Q: How does a small helical protein grip a surface where exposed tryptophan rings lie among charged side chains and loop backbone? That is the problem posed by this site on the Ycf53-like protein from Cyanophyceae.

The target: MLQALQIKTSVSIPQTTIQKPVNPVISVPQTPPSIQLKSAKGIDYRNLEDLLKRQQWKEADEETARVMLQVANRTKEGWLRVEDIDNFPCEDLRTIDQLWVKYSGGRFGFSVQAKIYRELGGTREYNERVWYAFGDRVGWRVNNSWIWYKDVPFDLKAPRGHLPDGWWVVGGDGSVWDEVWISLLSRRDL

The starting minibinder, 64 residues long: MDPKEFGKYQAKVLNLTLDEAEVALEILEYIKENGIEVPGMSKDMVEDLIIPTKFQIKVKEEAQ

This is the structural model for those sequences.
Amino acid sequence: MLQALQIKTSVSIPQTTIQKPVNPVISVPQTPPSIQLKSAKGIDYRNLEDLLKRQQWKEADEETARVMLQVANRTKEGWLRVEDIDNFPCEDLRTIDQLWVKYSGGRFGFSVQAKIYRELGGTREYNERVWYAFGDRVGWRVNNSWIWYKDVPFDLKAPRGHLPDGWWVVGGDGSVWDEVWISLLSRRDL
Amino acid sequence: MDPKEFGKYQAKVLNLTLDEAEVALEILEYIKENGIEVPGMSKDMVEDLIIPTKFQIKVKEEAQ
């Protein structure tokens, strides 16, 4: 019922400058760079940013799935195809990834996952050994088994690249889960 | 059963209409809350069907 409360309380405020002190000595305060929440499709990323800032990792994983469906115009279907990933706007993919990278201290994000996948020899072509090694490295496999979603440790202590997981939005035809993920991880803009 | 292989059955939840997903959720919640034993379906499997079904309802309601 109250999930509507996810909520627009999250606010992305562009930060373009730091206000200088009234009596400045010549020094420049260090501020963390802000992320511009750009979208080719007018998608509002403020809720995703707020969830990540608050370290609500499970909710952020679900919100990532939700906004990706909106970007791909697939909310009625509820799942993504390989072609939806191939045509996914670079601007939106970058916004989502930069938010995950920033608020996880570089631990999570599609770009973190893509780097691991490439380091293991991953390409657009499915290779079972590479894909399983990727799963082992990011912790989607434990003891030679893929984990249940309910057992995902939504925590910064999870392996590097563990999140986003979002696997329930892919593979709606039952046969393409690995291919949709591999298409994503093989994107050149990650 | 391997969770990845079970994911093929979860994918069928993704193809439900809103009305179908709402009915499915009521049934799954009833099974969980009443401890009903369904042959070939563990508690882990029931939980991993409930989660994506709730998500599908949320997303499909927003799309209406």

A: It has to cover the rings while giving nearby polar groups a partner or access to water. This binder approaches with its first and third helices. The structures and binding outcomes here are all a model's predictions, not measurements.

Q: In helix 3, the binder's Glu47 rests against the target's Lys150. What does E47Q do?

A: The modelled interface deteriorates sharply, and the mutant has no reliable placement. Glutamine keeps the size but drops the charge, so attraction to the lysine probably matters.

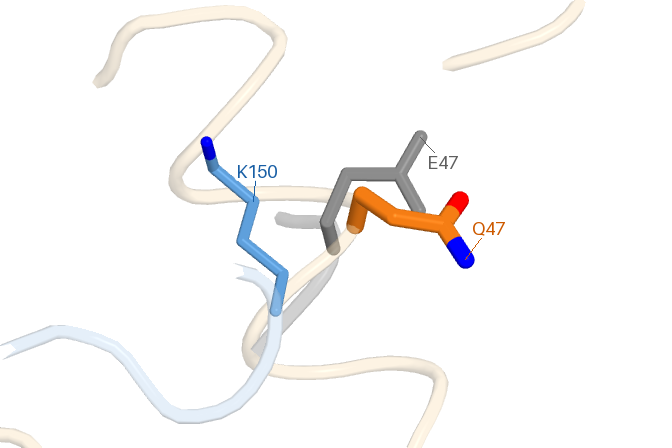
E47Q beside target Lys150, with the old side chain gray, the new one orange and target residues blue. Here and below, any dashes link polar atoms that lie close in one sampled model; only those that persist from model to model count as bonds in the text.

Q: Leu14, in binder helix 1, nestles against target Trp79, Trp168 and Gly172. What about L14Q?

A: This mutant is far less likely to bind, by the model. No trustworthy pose emerges, but a polar amide is plausibly a poor partner for two tryptophans.

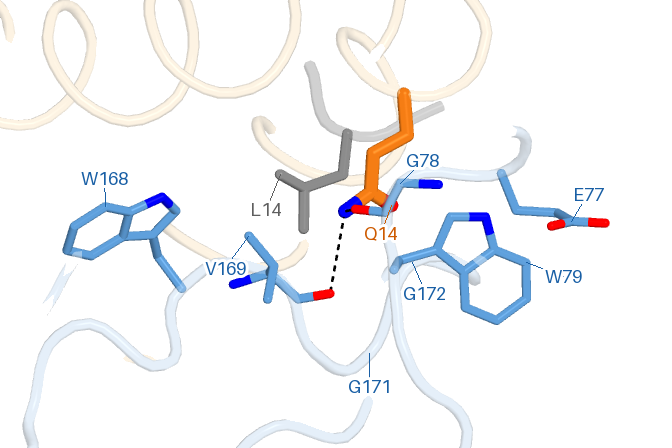
L14Q among target Trp79, Trp168 and Gly172.

Q: The binder's Glu62, in helix 3, forms a salt bridge with target Arg66. How does E62Q fare?

A: It is predicted to diminish binding greatly. The bound arrangement is uncertain, though a neutral amide cannot supply the charge pairing, which may explain the loss.

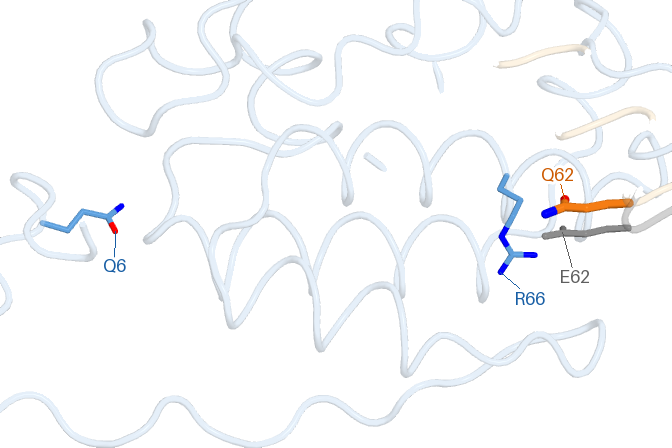
E62Q with target Gln6 and Arg66.

Q: Next door, binder Ala63 touches target Thr75 and Lys76. What happens with A63H?

A: Binding becomes much less likely in the model, which cannot place the mutant with confidence. Perhaps a ring is too large where a methyl group meets this loop.

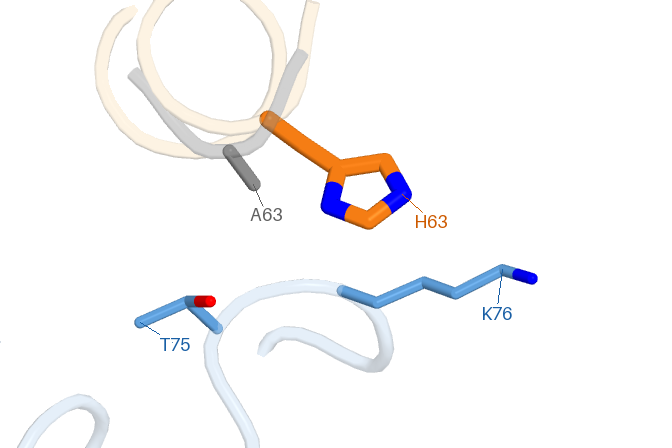
A63H beside target Thr75 and Lys76.

Q: Back at binder Leu14, against target Trp79, Trp168 and Gly172, what does L14F do?

A: The modelled interface improves, and this mutant replaces the starting design as the running best. Phe14 touches the same residues, although binder Asn15 loses its hydrogen bonds to target Trp79 and the Gly172 backbone. A broad nonpolar ring likely suits the tryptophans well enough to outweigh that.

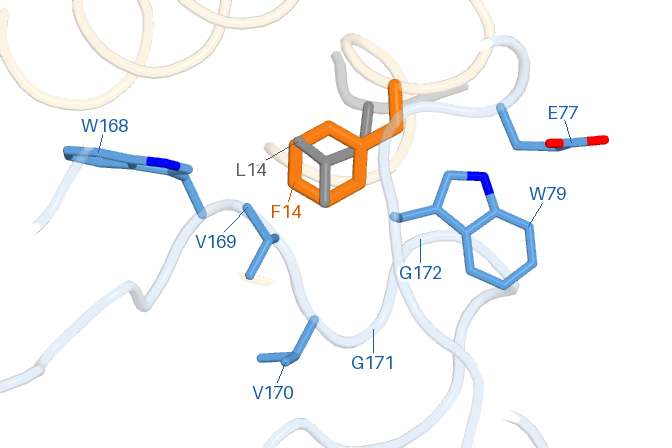
L14F among target Trp79, Trp168 and Gly172.

Q: Lys58, in binder helix 3, sits near the target's Arg66, positive beside positive. And K58Y?

A: The edit is predicted to diminish binding. Tyr58 lies against Arg66, and binder Asn15 regains its bond to target Gly172, so the contacts do not explain the decline.

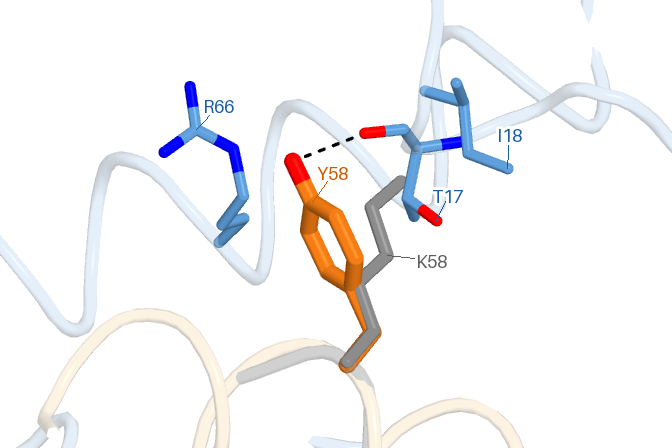
K58Y with target Thr17, Ile18 and Arg66.

Q: Binder Asp44, in helix 3, hydrogen-bonds to target Trp148 and pairs with Lys150, but lies near the target's negative Asp151. What comes of D44S?

A: Predicted binding is about the same, so the running best keeps aspartate. Ser44 touches Trp148 and hydrogen-bonds to Lys150. Relief from repulsion may offset the lost salt bridge.

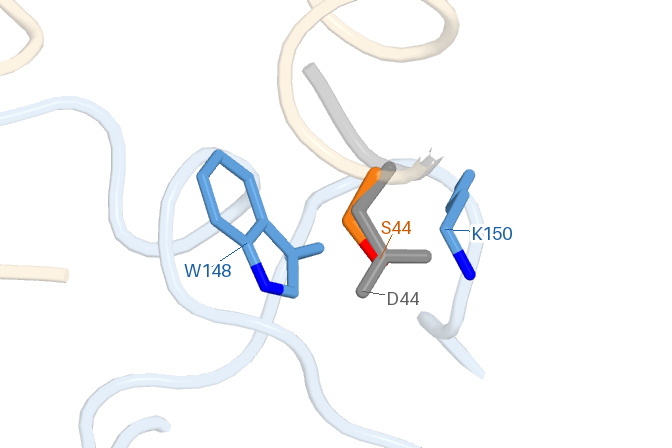
D44S beside target Trp148 and Lys150.

Q: Lys60, in binder helix 3, only grazes target Thr75, Lys76 and Glu77. What about K60L?

A: The modelled interface deteriorates badly, leaving no dependable pose. Such light contact does not account for this, although lysine's charge may help near Glu77.

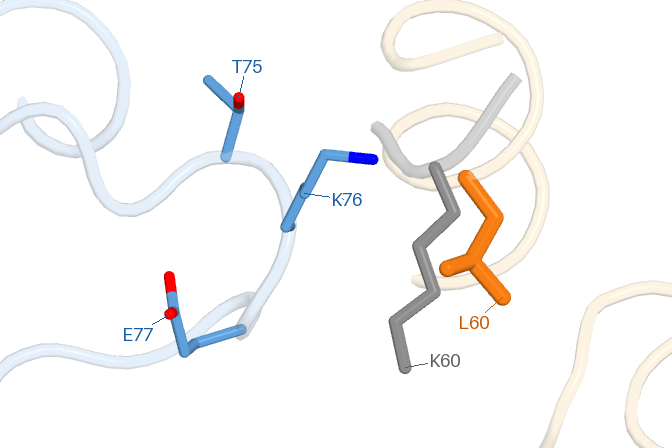
K60L near target Thr75, Lys76 and Glu77.

Q: Its neighbour in the binder, Val59, brushes target Arg66, Leu69 and Thr75. How does V59N do?

A: By the model, it is less likely to bind. Asn59 settles against Thr75, while binder Gln56 loses its hold on target Gly78 and binder Lys58 no longer sits near Arg66. A polar residue here may shift how the helix lies.

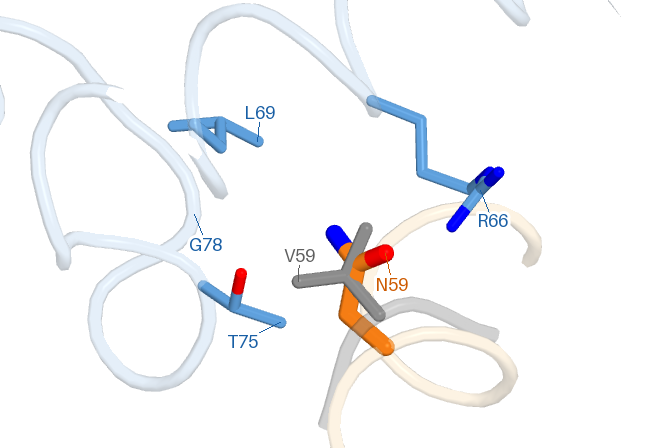
V59N with target Arg66, Leu69, Thr75 and Gly78.

Q: What if binder Lys60, skimming the target loop from Thr75 to Glu77, takes the edit K60R?

A: A large drop in binding is predicted. Arg60 hydrogen-bonds to the Glu77 backbone, and binder Lys58 again parts from target Arg66. Neither change explains the drop, but positive charge alone appears insufficient at position 60.

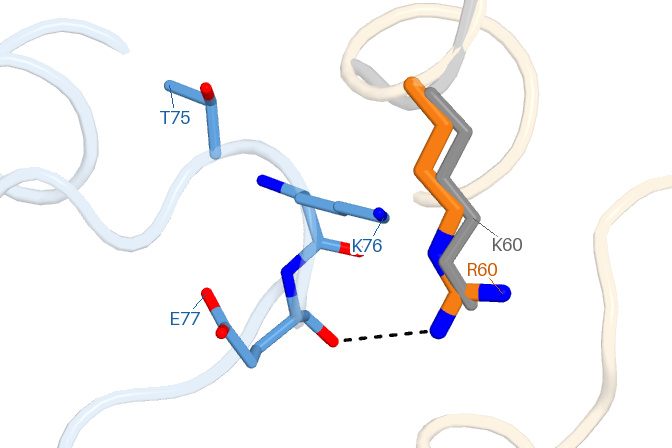
K60R near target Thr75, Lys76 and Glu77.

Q: And D44W, where the binder's aspartate engages target Trp148 and Lys150?

A: The modelled interface deteriorates. Trp44 touches both, and binder Asn15 recovers its bond to target Gly172. However, Lys150 loses its contact with binder Glu47 and its backbone hydrogen bond to binder Asp48. Since serine is tolerated, bulk disturbing these neighbours is the likelier cause.

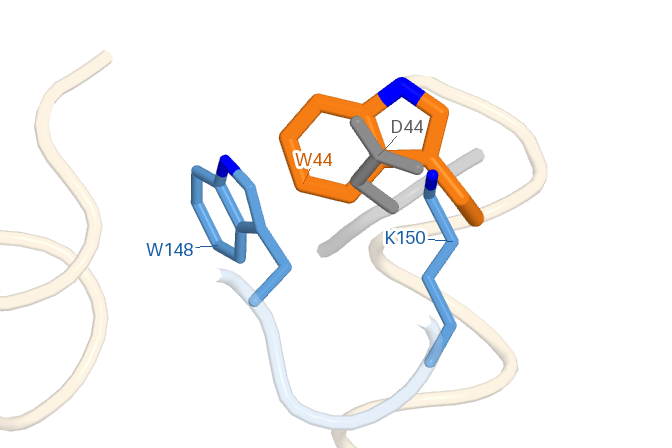
D44W beside target Trp148 and Lys150.

Q: Binder Lys58 still faces the like charge of target Arg66. What does K58M do?

A: It is predicted to boost binding, and joins L14F in the running best. Met58 lies along Arg66, and binder Met1 gains backbone hydrogen bonds with target Ser145 and Trp146, also resting on the latter. Methionine probably removes the repulsion while adapting to the arginine better than a rigid tyrosine can.

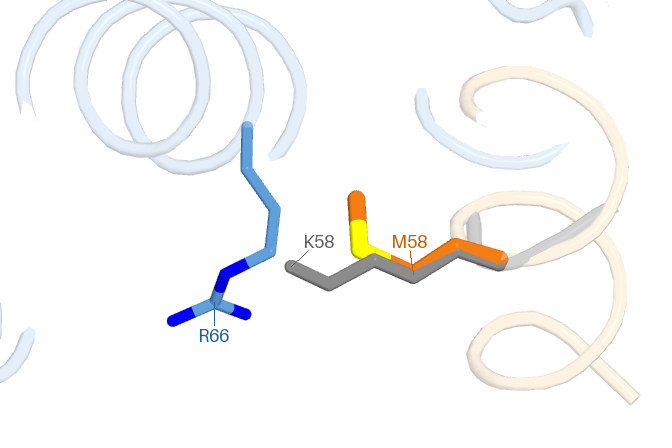
K58M beside target Arg66.

Q: Binder Phe14 now contacts target Trp79, Trp168 and the stretch from Val170 to Gly172. What about F14H?

A: The model makes this mutant less likely to bind. His14 touches Trp79, Val169 and Gly172 and hydrogen-bonds to the Trp168 backbone. Binder Met1 loses its new contacts, while binder Pro3 and Lys4 gain others on the same target loop. A smaller, more polar ring seems to cover the tryptophans less well.

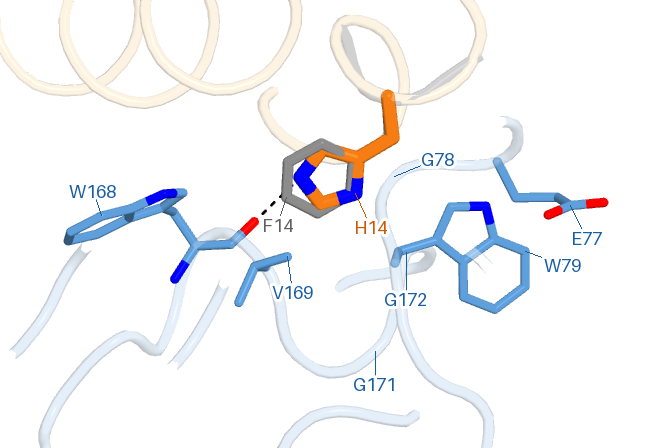
F14H among target Trp79, Trp168, Val169 and Gly172.

Q: Gln56, in binder helix 3, touches target Gly78 and hydrogen-bonds to its backbone. What follows from Q56Y?

A: Predicted binding diminishes steeply, and the mutant's position is unresolved. Tyrosine presumably cannot reproduce that bond in the space available.

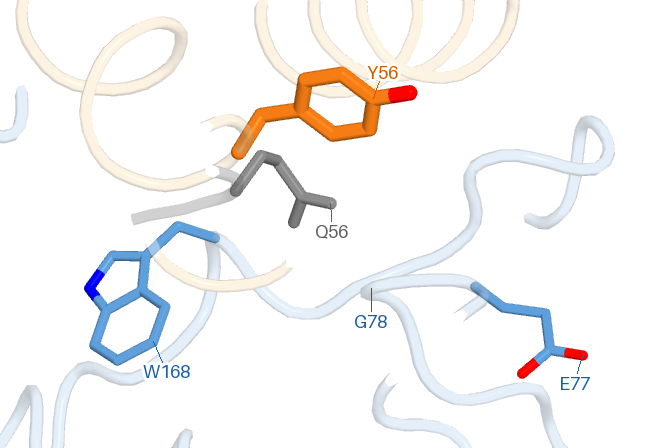
Q56Y with target Glu77, Gly78 and Trp168.

Q: Returning to binder Glu62 and its salt bridge with target Arg66, how does E62S fare?

A: The modelled interface deteriorates. Ser62 finds no lasting partner, and binder Ala63 slips off target Lys76. Together with E62Q, this suggests that the position needs its negative charge.

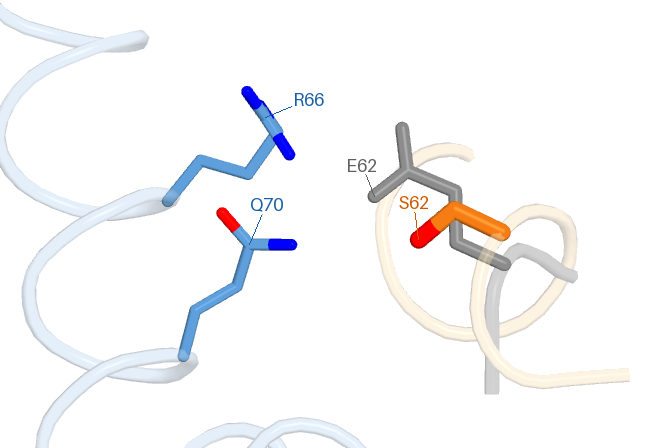
E62S with target Arg66 and Gln70.

Q: Pro52, within binder helix 3, makes no consistent target contact in the running best. What does P52L do?

A: This mutant is more likely to bind, by the model, and becomes the running best. Leu52 reaches target Trp168, and binder Ile51 gains contact with target Lys150. Binder Asp48 stops packing against that lysine, and binder Ala11 and Asn15 let go of target Gly172. Leucine probably covers the tryptophan better, and replacing proline may also steady the helix.

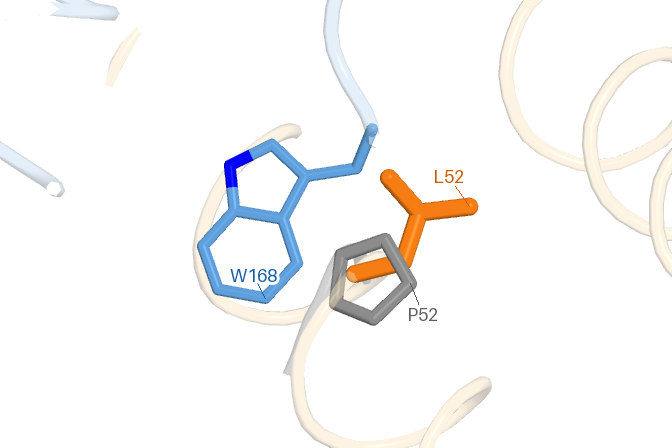
P52L beside target Trp168.

Q: Pro3, in binder helix 1, leans on target Trp146 and Trp177. And P3K?

A: The modelled interface is essentially no better or worse, so the edit is not kept. Lys3 retains both contacts and adds a salt bridge to target Asp178, while binder Phe14 trades target Trp168 for Val169. A charge pair probably gains little if it is exposed to water.

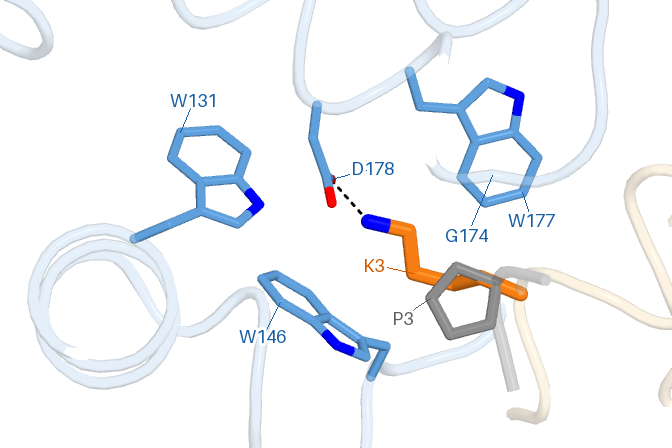
P3K with target Trp146, Trp177 and Asp178.

Q: Which design comes out best overall?

A: The one carrying L14F, K58M and P52L. Its interface is confidently predicted, and by the model it is far more likely to bind than the starting design.

Its sequence: MDPKEFGKYQAKVFNLTLDEAEVALEILEYIKENGIEVPGMSKDMVEDLIILTKFQIMVKEEAQ

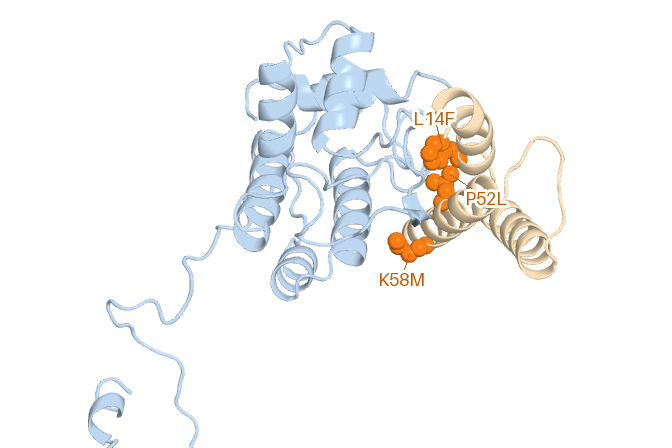
The whole final complex, target pale blue and binder pale orange, with the side chains changed by L14F, K58M and P52L as orange spheres.

Q: So what does this target want from a binder?

A: The predictions favor nonpolar cover for its tryptophans. Binder Phe14 meets target Trp79 and Trp168, binder Ile51, Leu52 and Phe55 gather around Trp168, and binder Phe6 and Met45 cover target Trp148. Of these, only positions 14 and 52 are tested by edits.

Around that core, they favor matched polar groups: binder Glu47 beside target Lys150, binder Glu62 paired with target Arg66, and binder Asp48 and Gln56 bonding to the target's backbone. A flexible, neutral methionine at binder position 58 suits Arg66, while position 44 accepts aspartate or serine, and position 3 proline or lysine.

They argue against polar side chains at binder positions 14 and 59, neutralizing 47 or 62, and bulky rings at 44, 56, 58 or 63. They also favor keeping binder Lys60, where both replacements are costly despite how little of the target it touches.